The target is a SUF system NifU family Fe-S cluster assembly protein from Thermotogae.

Target sequence: MSLDDLYTDFILSHSNSSPHKGTLEDADLREEARNLSCGDELEIFMALDDGRISHVRFDGHGCAISVASASVMAQLLEGKEILRAREIVRSFLGLFSDDEVVDETLLDDAVVLKQVKRFPMRVKCVTLAWHAVEGMLKDLE

Starting minibinder sequence: NREAEILKRILRILVAIAVRLHRRAAEQRAERGGKGPDERTRRAYRRAMVAAFRVQDRLRRLGAIQ

All structures and binding outcomes here were computed rather than measured.

Trial 1 made the edits V19L and R42E in the starting binder. V19, on helix 1, had rested against the target's M1 and L6, while R42, on helix 2, had formed salt bridges with its D108 and D109. The pair was predicted to be strongly unfavorable for binding. L19 kept the same partners, but E42 had no lasting contact. Facing two aspartates with another acid was the likelier problem.

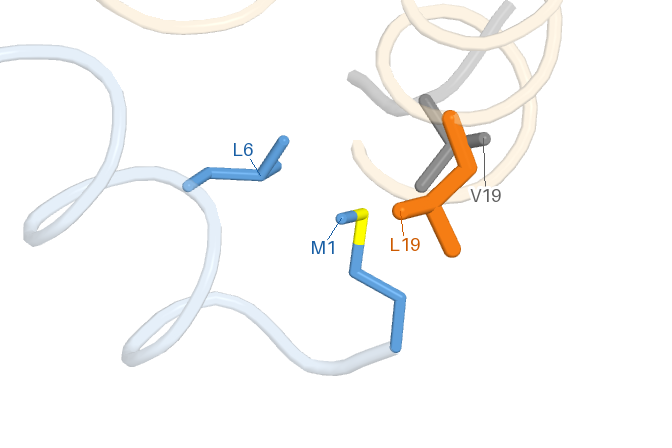
V19L beside target M1 and L6, with the old side chain gray, the new one orange and target residues blue. In every panel, a dashed line is a polar contact in that particular model; the text goes by what most predictions agree on, which may be fewer bonds.

Trial 2 returned to the start with V15T and E27R, both on helix 1. V15 had grazed target M1, S2 and L3, and E27 had made no regular contact. Predicted affinity improved, making this the current lead. T15 settled against target L3, while R27 stayed clear. Threonine may suit this partly polar edge, though the added positive charge could also have helped near an acidic target.

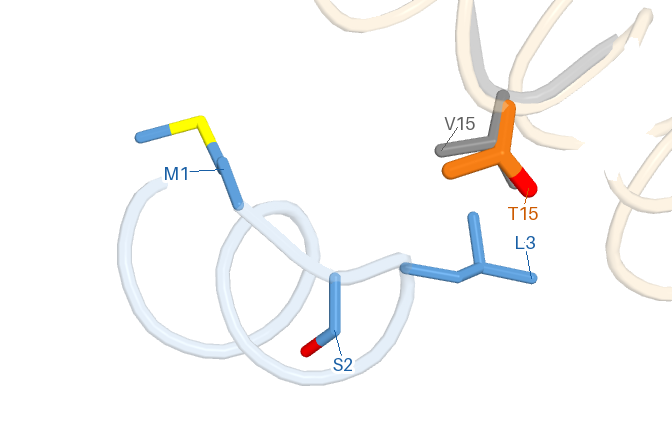
V15T beside target M1, S2 and L3.

Trial 3 combined L11M and Q56D. Binder L11 had brushed target L3, and Q56 had leaned on it. Honestly, the modelled mutant looked like a big step backward. M11 made no lasting contact, and D56 stayed against L3. Despite new packing elsewhere, binder H22 lost its hydrogen bond to target D9, and R42 its bridge to D108. An acid may be unwelcome so near the target's D4.

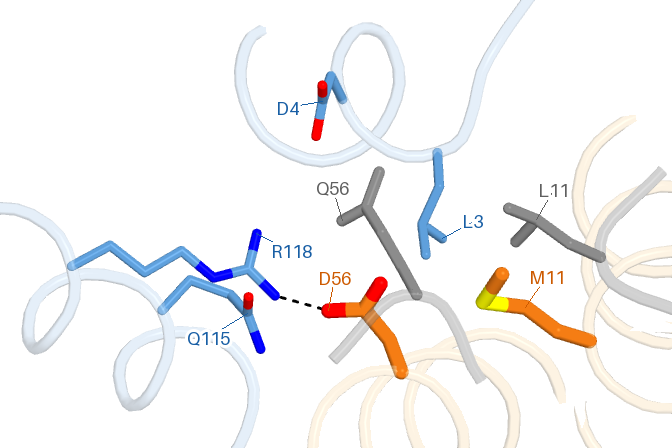
Q56D and L11M with target L3, D4, Q115 and R118.

Trial 4 made R46M and A52G on helix 2. R46 had bridged to target D108 and D109 and touched V111, and A52 had rested on L3. The edits were predicted to favor binding and entered the current lead. M46 lay against target F10, D109 and V112, while G52 only skimmed L3. Methionine's flexible, nonpolar chain plausibly gained more in this hydrophobic patch than the salt bridges had offered, although its effect was not separated from the glycine's.

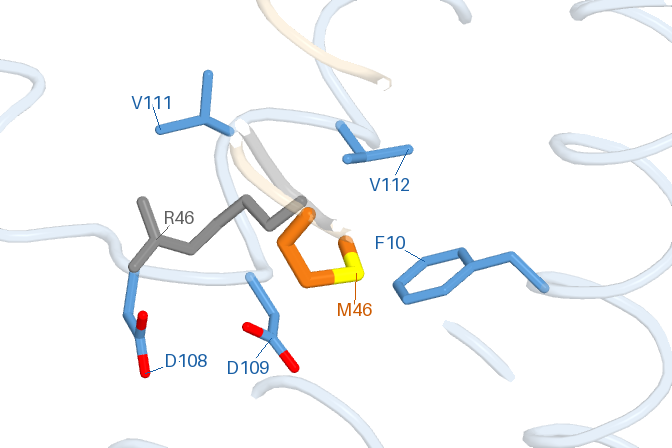
R46M among target F10, D108, D109, V111 and V112.

Trial 5 tried M46H, F53L and R60D. M46 had touched target F10, D109 and V112, F53 had lain against L3, Y7 and Q115, and R60 had sat against the like-charged R118. Predicted affinity fell sharply, and no reliable bound arrangement emerged. A rigid, polar histidine may fit methionine's patch poorly, but any share of the blame was uncertain.

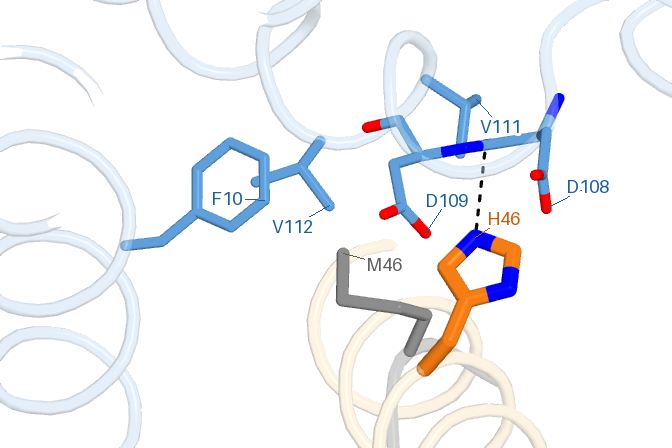
M46H with target F10, D108, D109, V111 and V112.

Trial 6 paired F53P with D57E. Binder F53 had covered target L3, Y7 and Q115, and D57 had just reached Q115. In the prediction, this mutant looked like a major setback. It could not be placed on the target with confidence. Proline lacks the backbone NH that a helix needs, so it probably distorted helix 2 as well as removing a large nonpolar surface.

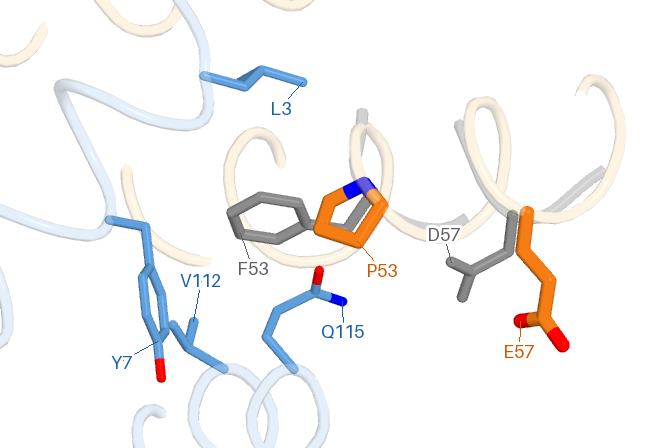
F53P and D57E laid onto the earlier design's pose, near target L3, Y7, V112 and Q115.

Trial 7 made R43D and Q56M. In the current lead, R43 had a salt bridge to target D108, and Q56 touched L3. The combination was computed to be highly unfavorable for binding. With no trustworthy complex to inspect, the simplest inference was that the new aspartate turned attraction to D108 into repulsion.

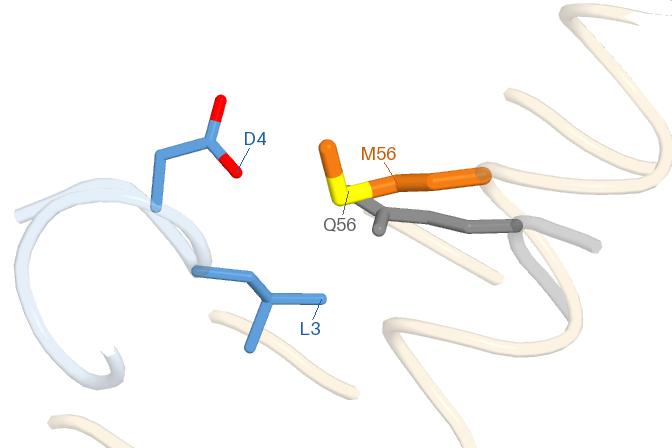
Q56M beside target L3 and D4.

Trial 8 brought Q28H, M46R and Q56E. Binder Q28 had no regular partner, M46 had occupied the patch at target F10 and V112, and Q56 had touched L3. Expected affinity worsened. H28 stayed out of contact. R46 recovered its bridges to target D108 and D109 but left F10 and V112, and E56 lay close to the like-charged D4. Both the lost packing and the repulsion could have contributed.

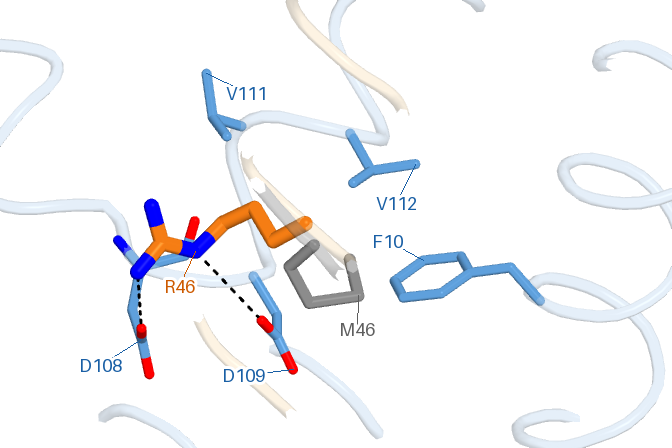
M46R among target F10, D108, D109, V111 and V112.

Trial 9 combined R42Y, G52N and R54A. R42 had paired with target D108 and D109, G52 had skimmed L3, and R54 had paired with E104. Frankly, the modelled mutant looked far poorer. No dependable binding geometry appeared, perhaps because two arginines that matched acidic target residues were removed at once.

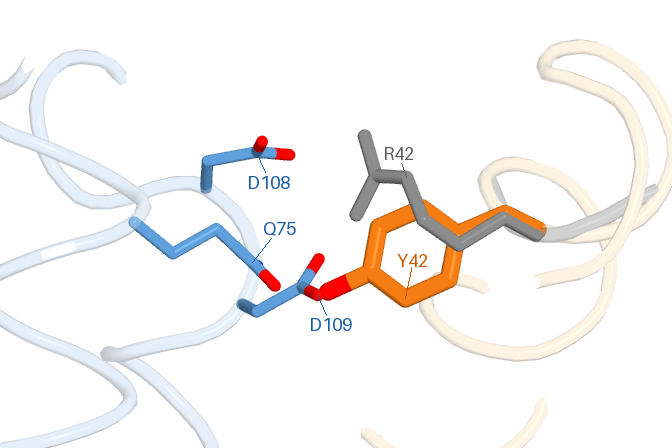
R42Y laid onto the earlier design's pose, near target Q75, D108 and D109.

Trial 10 made V50R and F53Y. Binder V50 had rested on target V111, and F53 on L3, Y7 and Q115. The edits were predicted to be unfavorable for binding. R50 still touched V111, and Y53 hydrogen-bonded to the backbone of L3 and Y7, but no longer packed on Y7. Binder R54 also lost its bridge to target E104. The new hydrogen bonds may not have repaid the cost of taking a hydroxyl out of water.

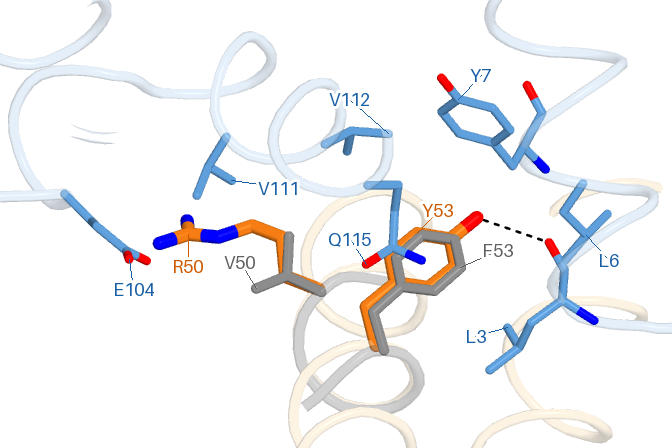
F53Y and V50R with target L3, Y7, E104, V111 and Q115.

Trial 11 tried V19S and V50I, where the binder's valines had touched target M1 and V111, respectively. Predicted affinity held about level, and the current lead stayed. S19 hydrogen-bonded to the backbone of M1, and I50 reached both V111 and V112, while binder Q56 left target L3. Either both positions tolerated modest changes, or gains and losses cancelled.

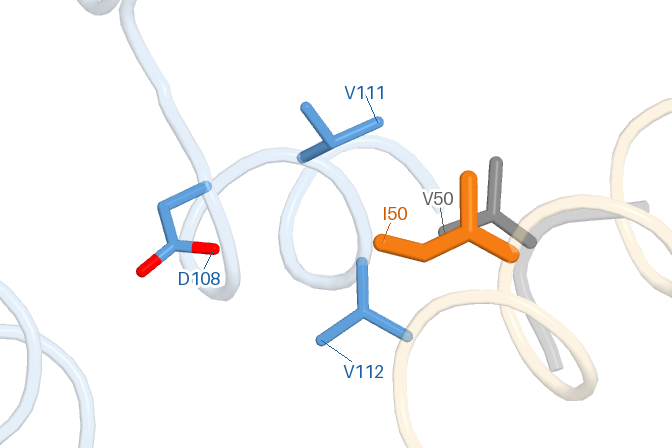
V50I beside target D108, V111 and V112.

Trial 12 paired H22D with R60K. H22 had lain against target M1 and L6 and hydrogen-bonded to D9, while R60 had leaned on R118. As modelled, the mutant looked like a long step backward. D22 kept only L6, and K60 remained near R118's positive charge without packing on it. Histidine can donate a hydrogen bond to D9, whereas a charged aspartate would repel it, which probably mattered here.

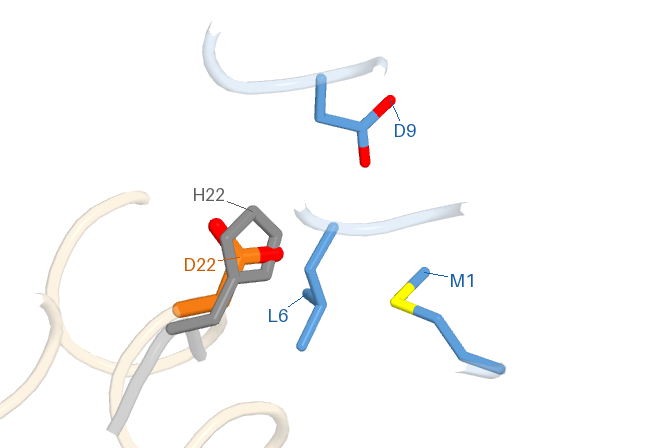
H22D beside target M1, L6 and D9.

Trial 13 made R42N and Y45I on helix 2. R42 had bridged to target D108 and D109, and Y45 had covered L6. This was predicted to be very unfavorable for binding. N42 hydrogen-bonded to target H14 and Q75 instead, and I45 barely reached F10. Neutral hydrogen bonds and a smaller side chain seemed poor substitutes for the charge pairing and aromatic packing.

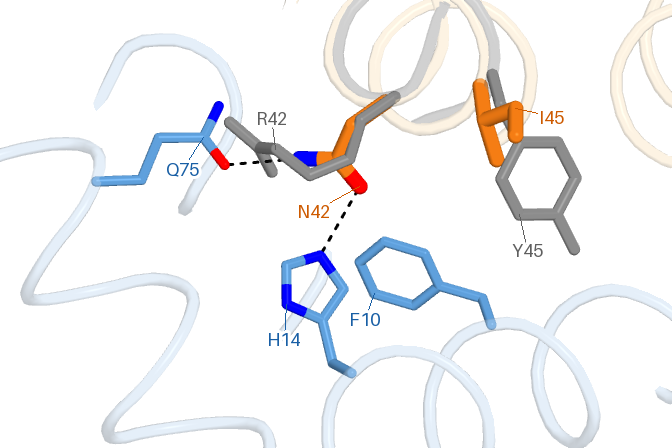
R42N and Y45I near target F10, H14 and Q75, with the old binder laid onto the new pose.

Trial 14 tried A18E and F53R. Binder A18 had grazed target L3 and L6, and F53 had sat on L3, Y7 and Q115. Computed affinity worsened. The binder docked differently, with E18 bridging to target R122. R53 bridged to D40, hydrogen-bonded to the backbone of C38 and touched G62 and C63. Putting charges where the binder had faced leucines probably made the original site less attractive.

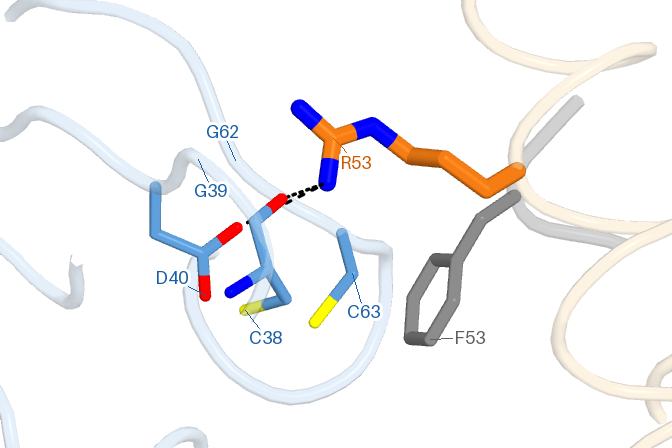
F53R near target C38, D40, G62 and C63, with the old binder laid onto the new pose.

Trial 15 combined H22A and M49Y. H22 had touched target M1 and L6 and bonded to D9, and M49 had rested on L6. Honestly, the predicted complex looked much worse. A22 hardly reached L6 or D9. Y49 spread across target L3, L6, Y7, F10 and V112 and hydrogen-bonded to Q115, but binder M46 lost V112 and F53 lost L3. The bulky ring may have crowded its neighbors just as the histidine's hold was removed.

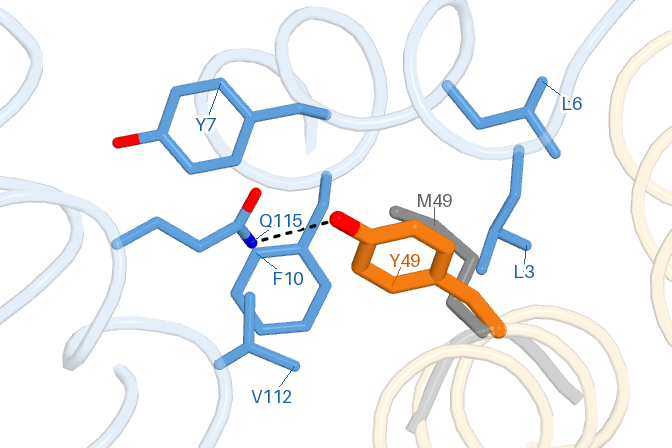
M49Y among target L3, L6, Y7, F10, V112 and Q115, with the old binder laid onto the new pose.

Trial 16 made L11V, V50T and F53L. Binder L11 had brushed target L3, V50 had rested on V111, and F53 had covered L3, Y7 and Q115. The set was predicted to be favorable for binding and became the current lead. V11 still brushed L3, T50 only skimmed V111 and V112, and L53 kept phenylalanine's partners. Binder M49 now reached target F10, while Q56 and D57 hydrogen-bonded to D4 and Q115, respectively. Smaller side chains may have let helix 2 seat better. Leucine was evidently acceptable at 53, which pointed to M46H or R60D as the trouble in trial 5.

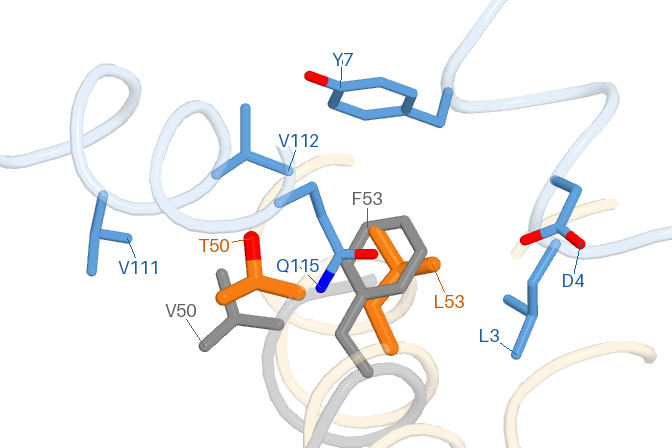
F53L and V50T with target L3, D4, Y7, V111, V112 and Q115.

Trial 17 paired R42H with M49K. R42 had bridged to target D108 and D109, and M49 had lain against L6 and F10. Expected affinity dropped steeply, with no credible bound structure. Histidine is shorter than arginine and mostly uncharged, and lysine would put a charge against nonpolar side chains, so either edit could have been responsible.

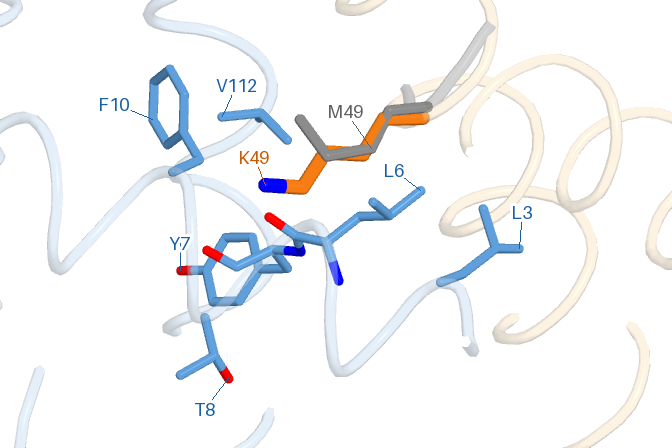
M49K laid onto the earlier design's pose, near target L3, L6, Y7, F10 and V112.

Trial 18 made V11L and M46R. Binder V11 had grazed target L3, and M46 had contacted F10, D109 and V112. The modelled mutant looked like a large step backward. L11 likewise only grazed L3, while R46 turned to target D108, D109 and V111, bridging to D108. Binder Y45, M49 and L53 lost target L6, F10 and Y7, respectively. Together with trial 8, this suggested that methionine at 46 supported the surrounding hydrophobic packing.

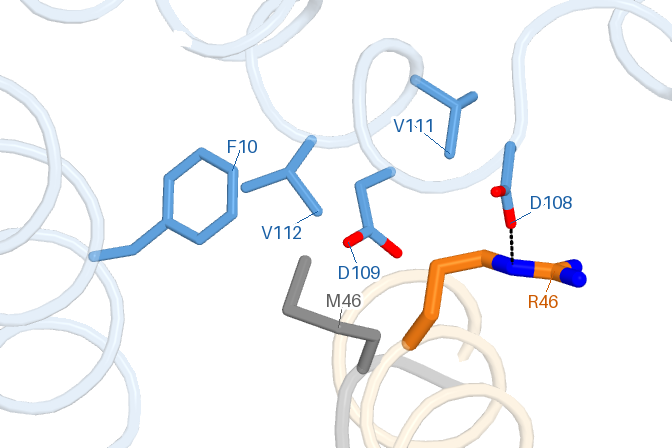
M46R with target F10, D108, D109, V111 and V112.

Trial 19 combined M46H, M49F and L53E. M46 had touched target F10, D109 and V112, M49 had touched L6 and F10, and L53 had touched L3, Y7 and Q115. The edits were predicted to be severely unfavorable for binding. No convincing complex emerged, plausibly because a polar ring, a bulkier ring and an acid together disrupted the nonpolar face of helix 2.

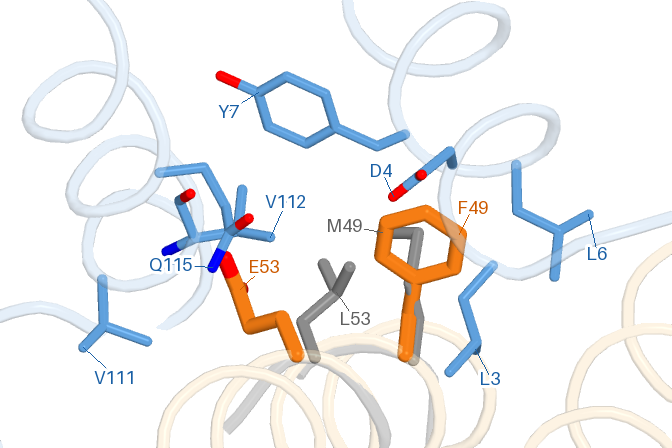
M49F and L53E laid onto the earlier design's pose, near target L3, L6, Y7, V112 and Q115.

The best design overall came from trial 16 and carried L11V, V15T, E27R, R46M, V50T, A52G and F53L. Its interface was modelled with confidence, and it was predicted to bind far better than the start.

Final sequence: NREAEILKRIVRILTAIAVRLHRRAARQRAERGGKGPDERTRRAYMRAMTAGLRVQDRLRRLGAIQ

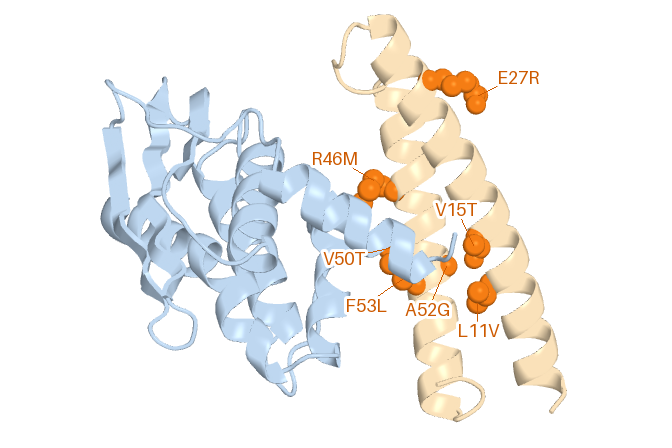
The final complex, with the target pale blue, the binder pale orange and side chains that differ from the start as orange spheres.

For this target, the predictions favored a nonpolar face on binder helix 2, laid across the target's L3, L6, Y7, F10 and V112. That meant tyrosine at 45, flexible methionines at 46 and 49, and a hydrophobic residue at 53, with leucine in the best design. On helix 1, they favored threonine at 15 against target S2 and L3, and histidine at 22 to cover M1 and L6 while hydrogen-bonding to D9.

Around that core, they favored binder arginines at 42 for target D108 and D109 and at 54 for E104, with Q56 and D57 hydrogen-bonding to target D4 and Q115. Binder positions 19 and 50 appeared more forgiving. Predicted binding fell in designs that replaced R42 or H22, put acids at 43 or 56, placed charged or polar groups at 46, 49 or 53, or introduced proline into helix 2. Because every trial changed several residues, these preferences were inferences from combinations, best supported where the same position was tested repeatedly.